Designing a minibinder against an SRPBCC family protein

The site on this SRPBCC family protein from Bacilli posed a mixed chemical problem: a binder had to cover flexible methionines, aromatic rings and aliphatic side chains while accommodating the charged and polar groups beside them.

Target sequence: MAHTKQTIFINAPLEKVFRYTINPENWAHFYNNLASPKKIDGNGEVGTVVEAEYAIMGMHFPETIQVTECEITDTTAKWTGMMSGSFNARQSSYYVTRDSGTELSFEIESYIPDDLFGKITDRIIYERLSRNSAAHTLENIKAICESSD

Starting binder, 65 residues: SEEREKEIEEFKRLLRFFFRVRVRYARKQGTLTPEVVRRFRREHREALEEFLSGDLTLDEYLNAN

Structure prediction before any mutation:
């Protein structure tokens, strides 16, 4: 099991960041390793189910994402998604208003697959992939949300 | 430097990991051939050459793939 926590500051209002990032129609725009969803049932709130594919090195792995937490206040927000399939992971996203922008944190727990990639032989690789993916995703969200719209 | 040597080792380890995974995937899909294996080897050799020359970082490689 790998655990990653990454944080970024986004110079954009909390509601803008939250509404953009929880909408499954937008996920493929900022998650580089998530291909276009095959099915979206919901709008990003609790009970939403998304059928998508995890994509890496030209390989595609079917995944189901279920939303289990989705809350917003004037100064904070929280979202949790559970991915299951070839890869299993839980991501919790925490949004906090800071000054005129948003501090966005991803906390991700990943379960390393034994059978798909053989025996667990390279925990260091899995941890590096998770950290890079989370950091890159946050950078993409920052760039998108800070654009002039 | 010792730092650079560690980075090279990490990148080589990453390439070996992806090679194993891509071969297993192609075998499971029924698309594994000697030609496909040669292509994977060539692609990874080229990535390593770019990394060693300083034209590619590990993060750039991951973000592109």
């Amino acid at each position: 099991m790998a655990h990653t926590k990454q944080t970024i500051f986004i110079n954009a209002p909390l509601e803008k960041v939250f509404r953009y990032t929880i909408n499954p129609e937008n996920w493929a725009h900022f998650y580089n390793n998530l291909a276009s969803p095959k099915k979206i049932d919901g709008n990003g709130e609790v009970g939403t189910v998304v059928e998508a594919e995890y994509a890496i090195m030209g390989m595609h792995f079917p995944e189901t994402i279920q939303v289990t937490e989705c809350e917003i206040t004037d100064t904070t927000a929280k979202w949790t998604g559970m991915m299951s399939g070839s890869f299993n992971a839980r991501q919790s996203s925490y949004y906090v208003t800071r000054d005129s922008g948003t501090e966005l944190s991803f906390e991700i727990e990943s379960y390393i697959p034994d059978d798909l990639f053989g025996k667990i032989t390279d925990r260091i690789i899995y941890e590096r992939l998770s950290r890079n993916s989370a950091a890159h995703t946050l950078e993409n969200i920052k760039a998108i949300c800070e654009s002039s719209d | 430097s010792e730092e650079r040597e560690k980075e090279i080792e990490e990148f080589k380890r990453l390439l070996r990991f992806f090679f194993r995974v891509r071969v297993r995937y192609a075998r499971k899909q029924g698309t594994l051939t000697p030609e496909v294996v040669r292509r994977f080897r060539r692609e990874h050799r080229e990535a390593l050459e770019e990394f060693l020359s300083g034209d590619l970082t590990l993060d750039e490689y991951l973000n592109a793939n």

The binder met the target mainly through its first and third helices. All structures and outcomes here were computed, and none was measured in an experiment. Each mutant was made from, and compared with, the running best, initially the starting design.

1. E10Q+F18Y+R22K came out far behind in the prediction. In the binder's first helix, Gln10 made a hydrogen bond to target Arg128 in place of a salt bridge, Tyr18 lost target Ile56, and Lys22 lost target Met59. Weaker charge pairing and thinner packing may both have contributed.

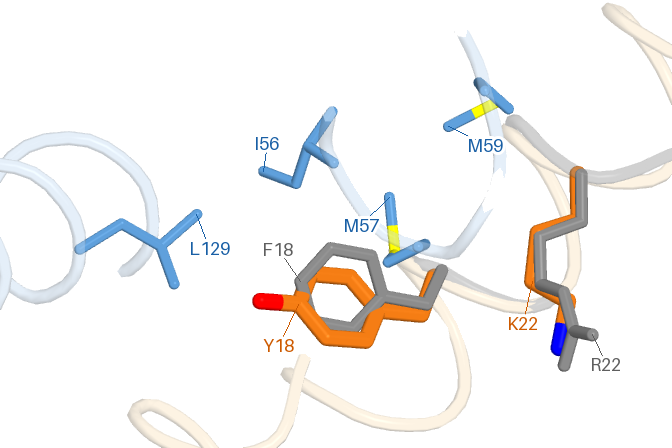
F18Y+R22K, with old side chains in gray, new ones in orange, and target Ile56, Met57, Met59 and Leu129 in blue. In every panel, a dashed line is a polar contact in that particular model; some don't hold up in repeat predictions, and the text doesn't count them.

2. F18N+Y25L+N63L had far lower predicted affinity. The mutant could not be placed reliably, so its contacts were unknown. It lacked the rings of binder Phe18, which had covered target Ile56, Met57 and Leu129, and binder Tyr25, which had also hydrogen-bonded to the target's His60 backbone.

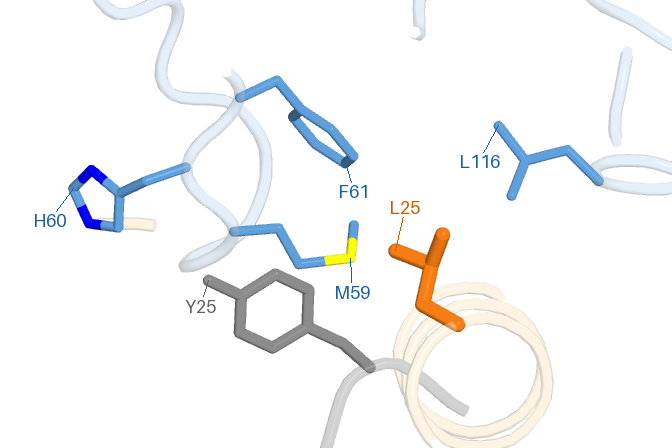
Y25L with target Met59, His60, Phe61 and Leu116.

3. N63L alone lowered predicted affinity. This third-helix leucine kept target His136 and reached target Asn32, but binder Phe17, Phe18 and Arg22 each lost some packing. These polar neighbors may have suited a side chain capable of hydrogen bonding better.

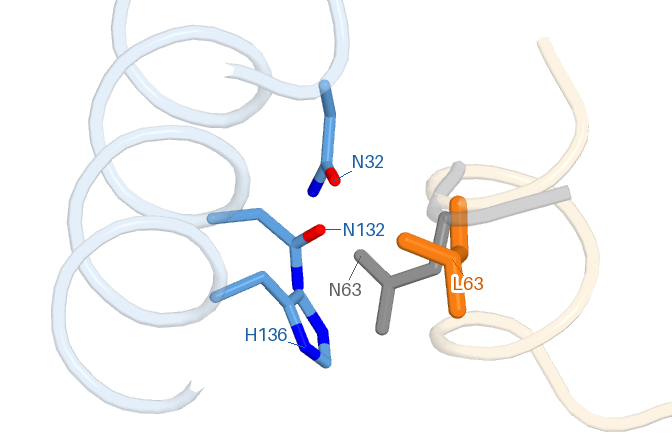
N63L with target Asn32, Asn132 and His136.

4. N65Q fell behind in the prediction. The binder's terminal residue kept its backbone hydrogen bond to target Met57 but stopped packing against it, suggesting that the longer amide fitted less snugly.

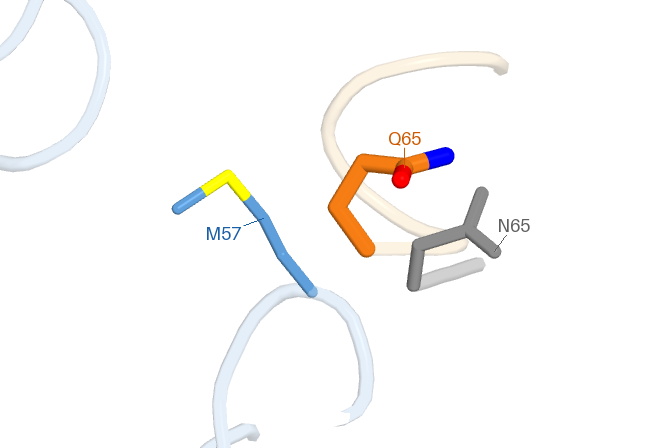
N65Q with target Met57.

5. For R22E+L62E+N63L, predicted affinity was lower. Binder Glu62 gained a salt bridge to target Arg128 and a hydrogen bond to target Asn132, but binder Glu22 gave up most of arginine's contact with target Met57 and Met59. The new polar bonds apparently could not offset the combined costs.

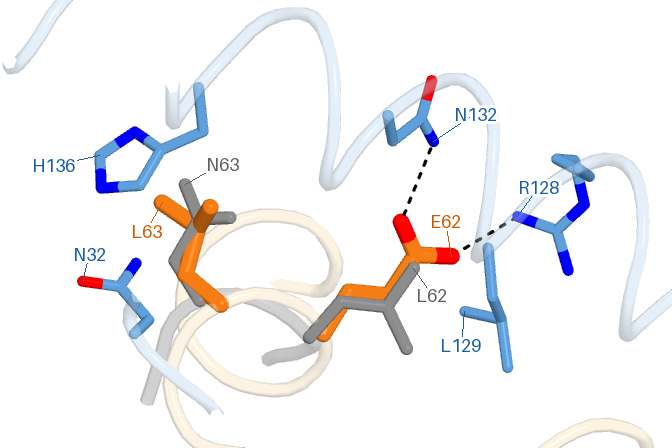
L62E+N63L with target Asn32, Arg128, Leu129, Asn132 and His136.

6. L14M+V21M+H44M finished about level in the prediction and was not kept. The binder moved, its Met14 settling against target Met57, Ile125 and Leu129, while its position 21 traded target Met59 and Phe117 for Phe61, Ser86, Phe87 and Leu116. Packing lost elsewhere may have cancelled these gains.

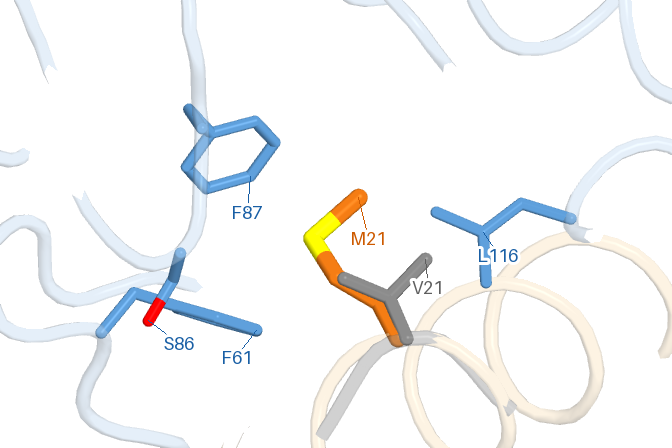
V21M with target Phe61, Ser86, Phe87 and Leu116, the old binder overlaid on the new pose.

7. R13P+L14I+V21A came out behind in the prediction. In the repositioned binder, Ile14 leaned on target Ile125 as Pro13 nearly left it, and Ala21 met target Phe87 instead of Met59 and Phe117. Proline may have strained the helix, and alanine offered less surface to bury.

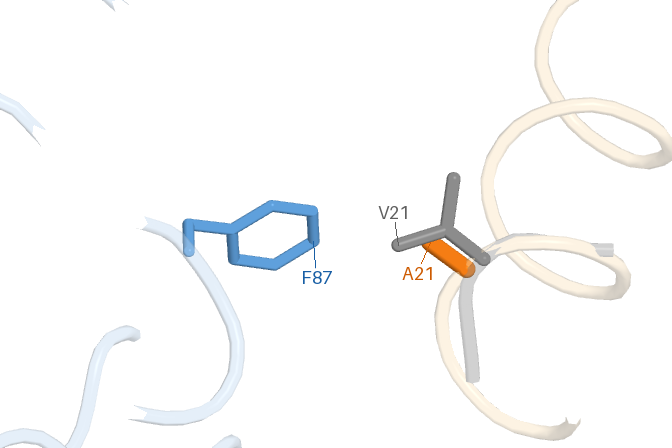
V21A with target Phe87, the old binder overlaid on the new pose.

8. E10D+R13L+F17R reduced predicted affinity. The binder shifted, and its positions 10 and 13 lost their hold on target Arg128 and Ile125. Binder Arg17 formed a salt bridge with target Asp122 but lacked phenylalanine's contacts with target Phe117 and Tyr126, plausibly a poor exchange.

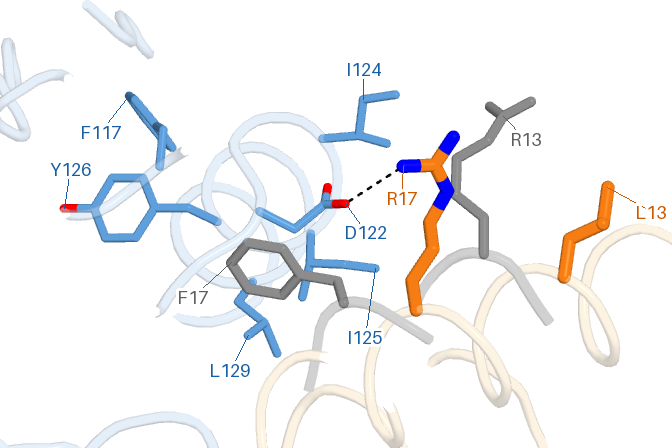
R13L+F17R with target Phe117, Asp122, Ile124, Ile125, Tyr126 and Leu129.

9. With F17M alone, predicted affinity dropped. Binder Met17 lay against target Met57, Asp122 and Ile125, away from the target's Phe117 and Tyr126 rings. Being nonpolar was apparently not enough here; the flat phenyl ring seemed to matter.

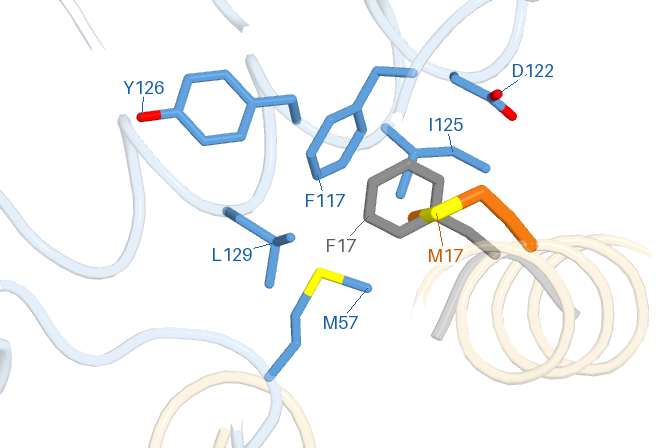
F17M with target Met57, Phe117, Asp122, Ile125, Tyr126 and Leu129.

10. F18L came out ahead in the prediction and became the running best. Binder Phe18 had rested on target Ile56, Met57 and Leu129, whereas leucine sat against target Phe61 and Phe87. The binder resettled, bringing its Phe11 and Leu15 onto target Met57. The smaller side chain probably let the first helix seat itself against the aromatic patch.

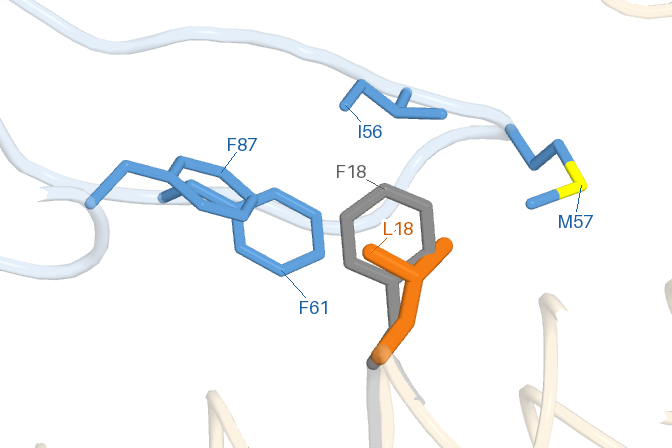
F18L with target Ile56, Met57, Phe61 and Phe87, the old binder overlaid on the new pose.

11. L18I sent predicted affinity far lower. Binder Ile18 left target Phe61 and Phe87 for Met57, which binder Phe11 and Leu15 lost as the binder moved. Isoleucine matches leucine in size but branches nearer the backbone, so shape was the likely cause.

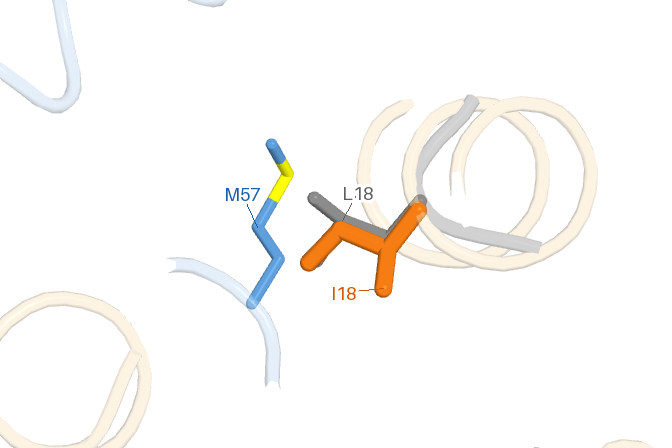
L18I with target Met57, the old binder overlaid on the new pose.

12. K28R+L62T+N63H raised predicted affinity and joined F18L in the running best. Binder His63 stayed against target His136 and hydrogen-bonded to target Asn32, whereas asparagine had bonded to His136. Binder Arg28 only grazed target Gly85, and binder Thr62 loosened on target Leu129, which binder Leu58 now covered. No single change could be credited.

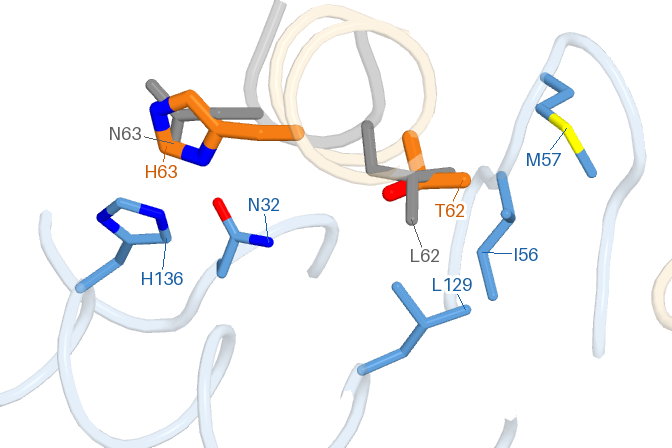
L62T+N63H with target Asn32, Ile56, Met57, Leu129 and His136.

13. E10S+L14S+F17V trailed far behind in the prediction. Binder Phe17 had nestled among target Phe87, Ile112, Leu116, Phe117 and Tyr126; valine, in a displaced binder, reached only target Asp122 and Ile125. Binder Ser10 lost the salt bridge to target Arg128, and binder Ser14 left target Leu129. The smaller side chains probably underfilled the site.

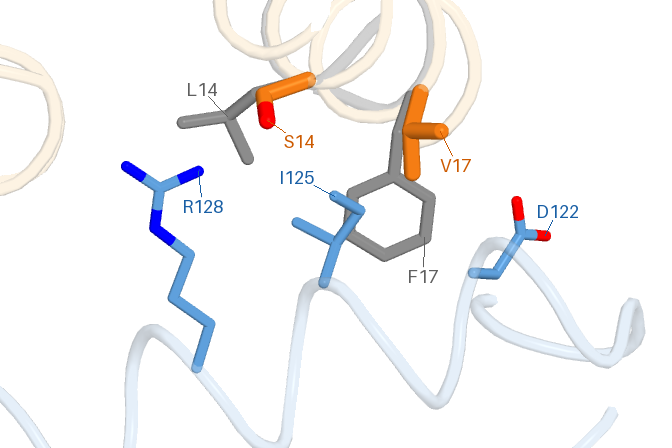
L14S+F17V with target Asp122, Ile125 and Arg128, the old binder overlaid on the new pose.

14. For V21S+Y25K+D59I, predicted affinity fell steeply. No dependable arrangement of the complex emerged, leaving only the old contacts as clues. Binder Val21 had covered target Phe61, Ser86 and Phe87, binder Tyr25 had lain along target Pro62, Gly85 and Ser86, and binder Asp59 had bonded to target Arg128 and Asn132.

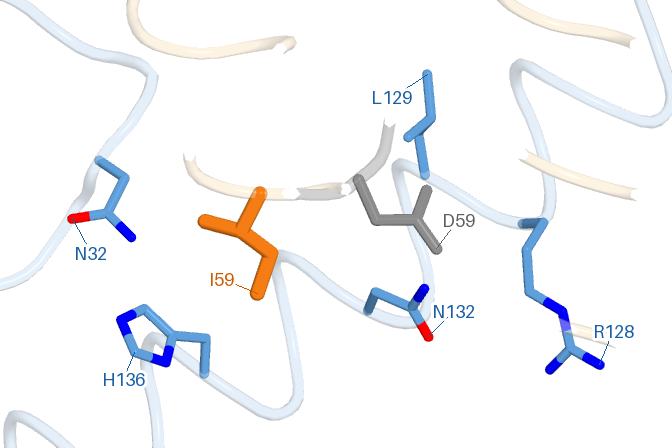
D59I with target Asn32, Arg128, Leu129, Asn132 and His136.

15. A64L left predicted affinity essentially unchanged and was not carried forward. Neither side chain at this third-helix position touched the target consistently, so the added nonpolar surface presumably had nothing to cover.

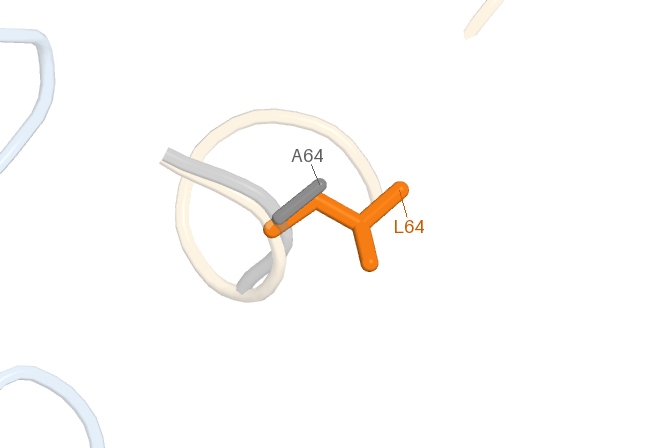
A64L, with no target residue near enough to be drawn.

16. R20M+R22L+N65Y came out far behind in the prediction. Binder Met20 lost arginine's hydrogen bond to the target's Leu116 backbone, and binder Tyr65 kept only its backbone bond to target Met57. Binder Leu22 retained target Met59 and Phe61, so the other changes were likelier, though unproven, causes.

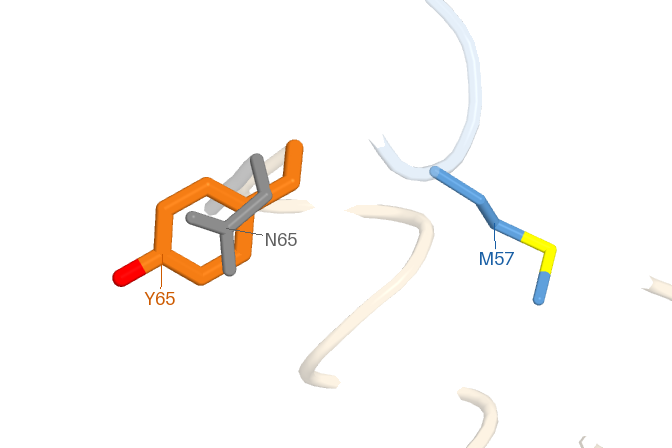
N65Y with target Met57.

17. R22Q was roughly even in the prediction, and the running best stood. Binder Gln22 kept target Phe61 but released target Met59, which binder Leu18 picked up while leaving target Phe87. Positive charge here seemed dispensable.

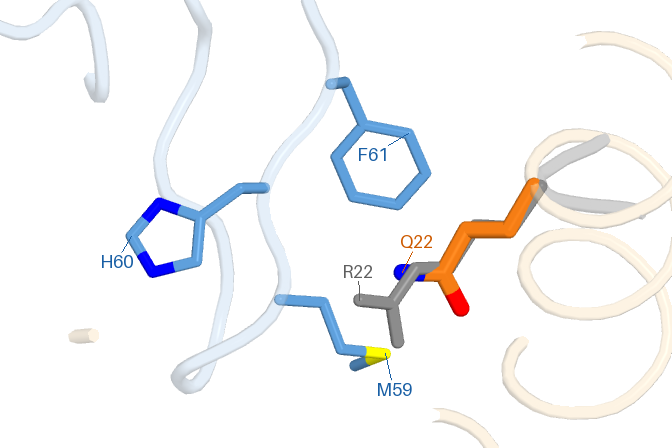
R22Q with target Met59, His60 and Phe61.

18. L14Y+F17W+R20V had much lower predicted affinity. As the binder moved, its Trp17 hydrogen-bonded to target Tyr126 but lost target Phe87, Ile112, Leu116 and Phe117, and its Val20 lacked the bond to the target's Leu116 backbone. The larger rings at binder positions 14 and 17 may have prevented the earlier fit.

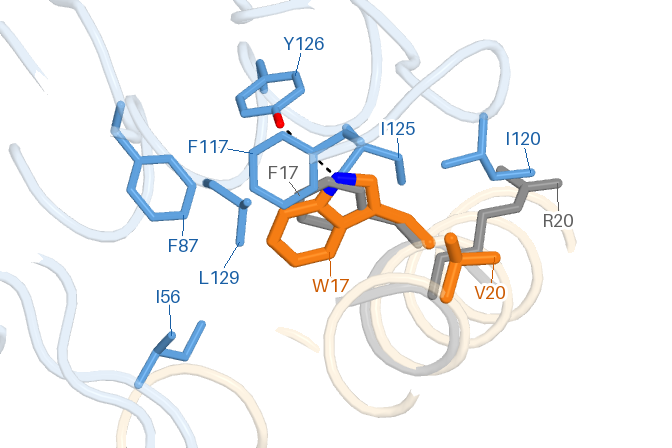
F17W+R20V with target Ile56, Phe87, Phe117, Ile120, Ile125, Tyr126 and Leu129, the old binder overlaid on the new pose.

19. R20M+D59S+N65W landed far behind in the prediction. Binder Trp65 spread over target Ile56, Met57, Met59 and Leu129, but the binder shifted, its Met20 disengaged, and its Ser59 lost aspartate's bonds to target Arg128 and Asn132. Extra terminal packing apparently could not replace those polar anchors.

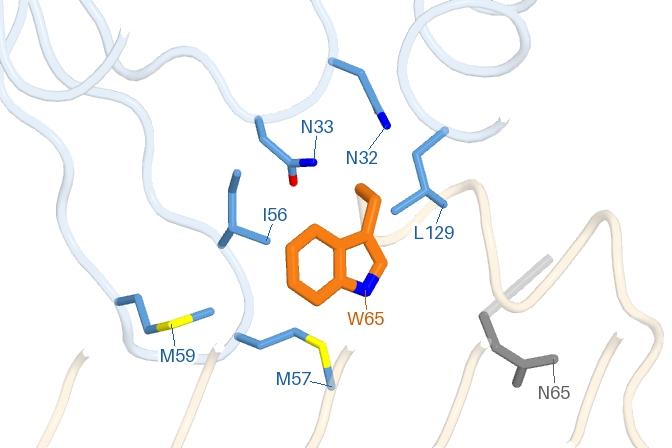
N65W with target Asn32, Asn33, Ile56, Met57, Met59 and Leu129, the old binder overlaid on the new pose.

The overall best was mutant 12, carrying F18L+K28R+L62T+N63H. Its predicted affinity was higher than the starting design's, and its interface was modelled with confidence.

Final sequence: SEEREKEIEEFKRLLRFLFRVRVRYARRQGTLTPEVVRRFRREHREALEEFLSGDLTLDEYTHAN

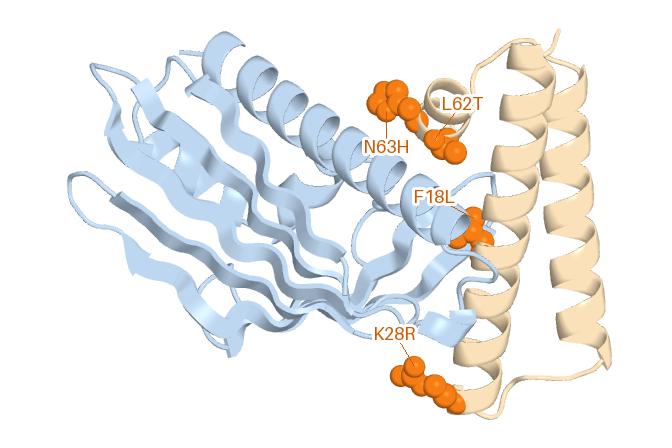
The final complex, with the target pale blue, the binder pale orange, and side chains differing from the start as orange spheres.

The predictions favored a precisely shaped nonpolar face on the binder's first helix: Phe17 among target Phe87, Ile112, Leu116, Phe117 and Tyr126, Leu18 and Val21 against target Phe61 and Phe87, and Tyr25 alongside. Single changes gave the clearest evidence, preferring phenylalanine to methionine at 17, and leucine to phenylalanine or isoleucine at 18.

Around that face, they favored polar partners: binder Glu10 and Asp59 for target Arg128, binder Arg20 for the target's Leu116 backbone, and binder His63 for target Asn32 and His136, although this evidence came mostly from combined changes. A compact asparagine at binder position 65 suited target Met57, while binder position 22 tolerated glutamine and 64 tolerated leucine. The predictions argued against replacing the binder's Phe17, putting leucine at 63, enlarging the terminal residue, or trading polar anchors for nonpolar bulk.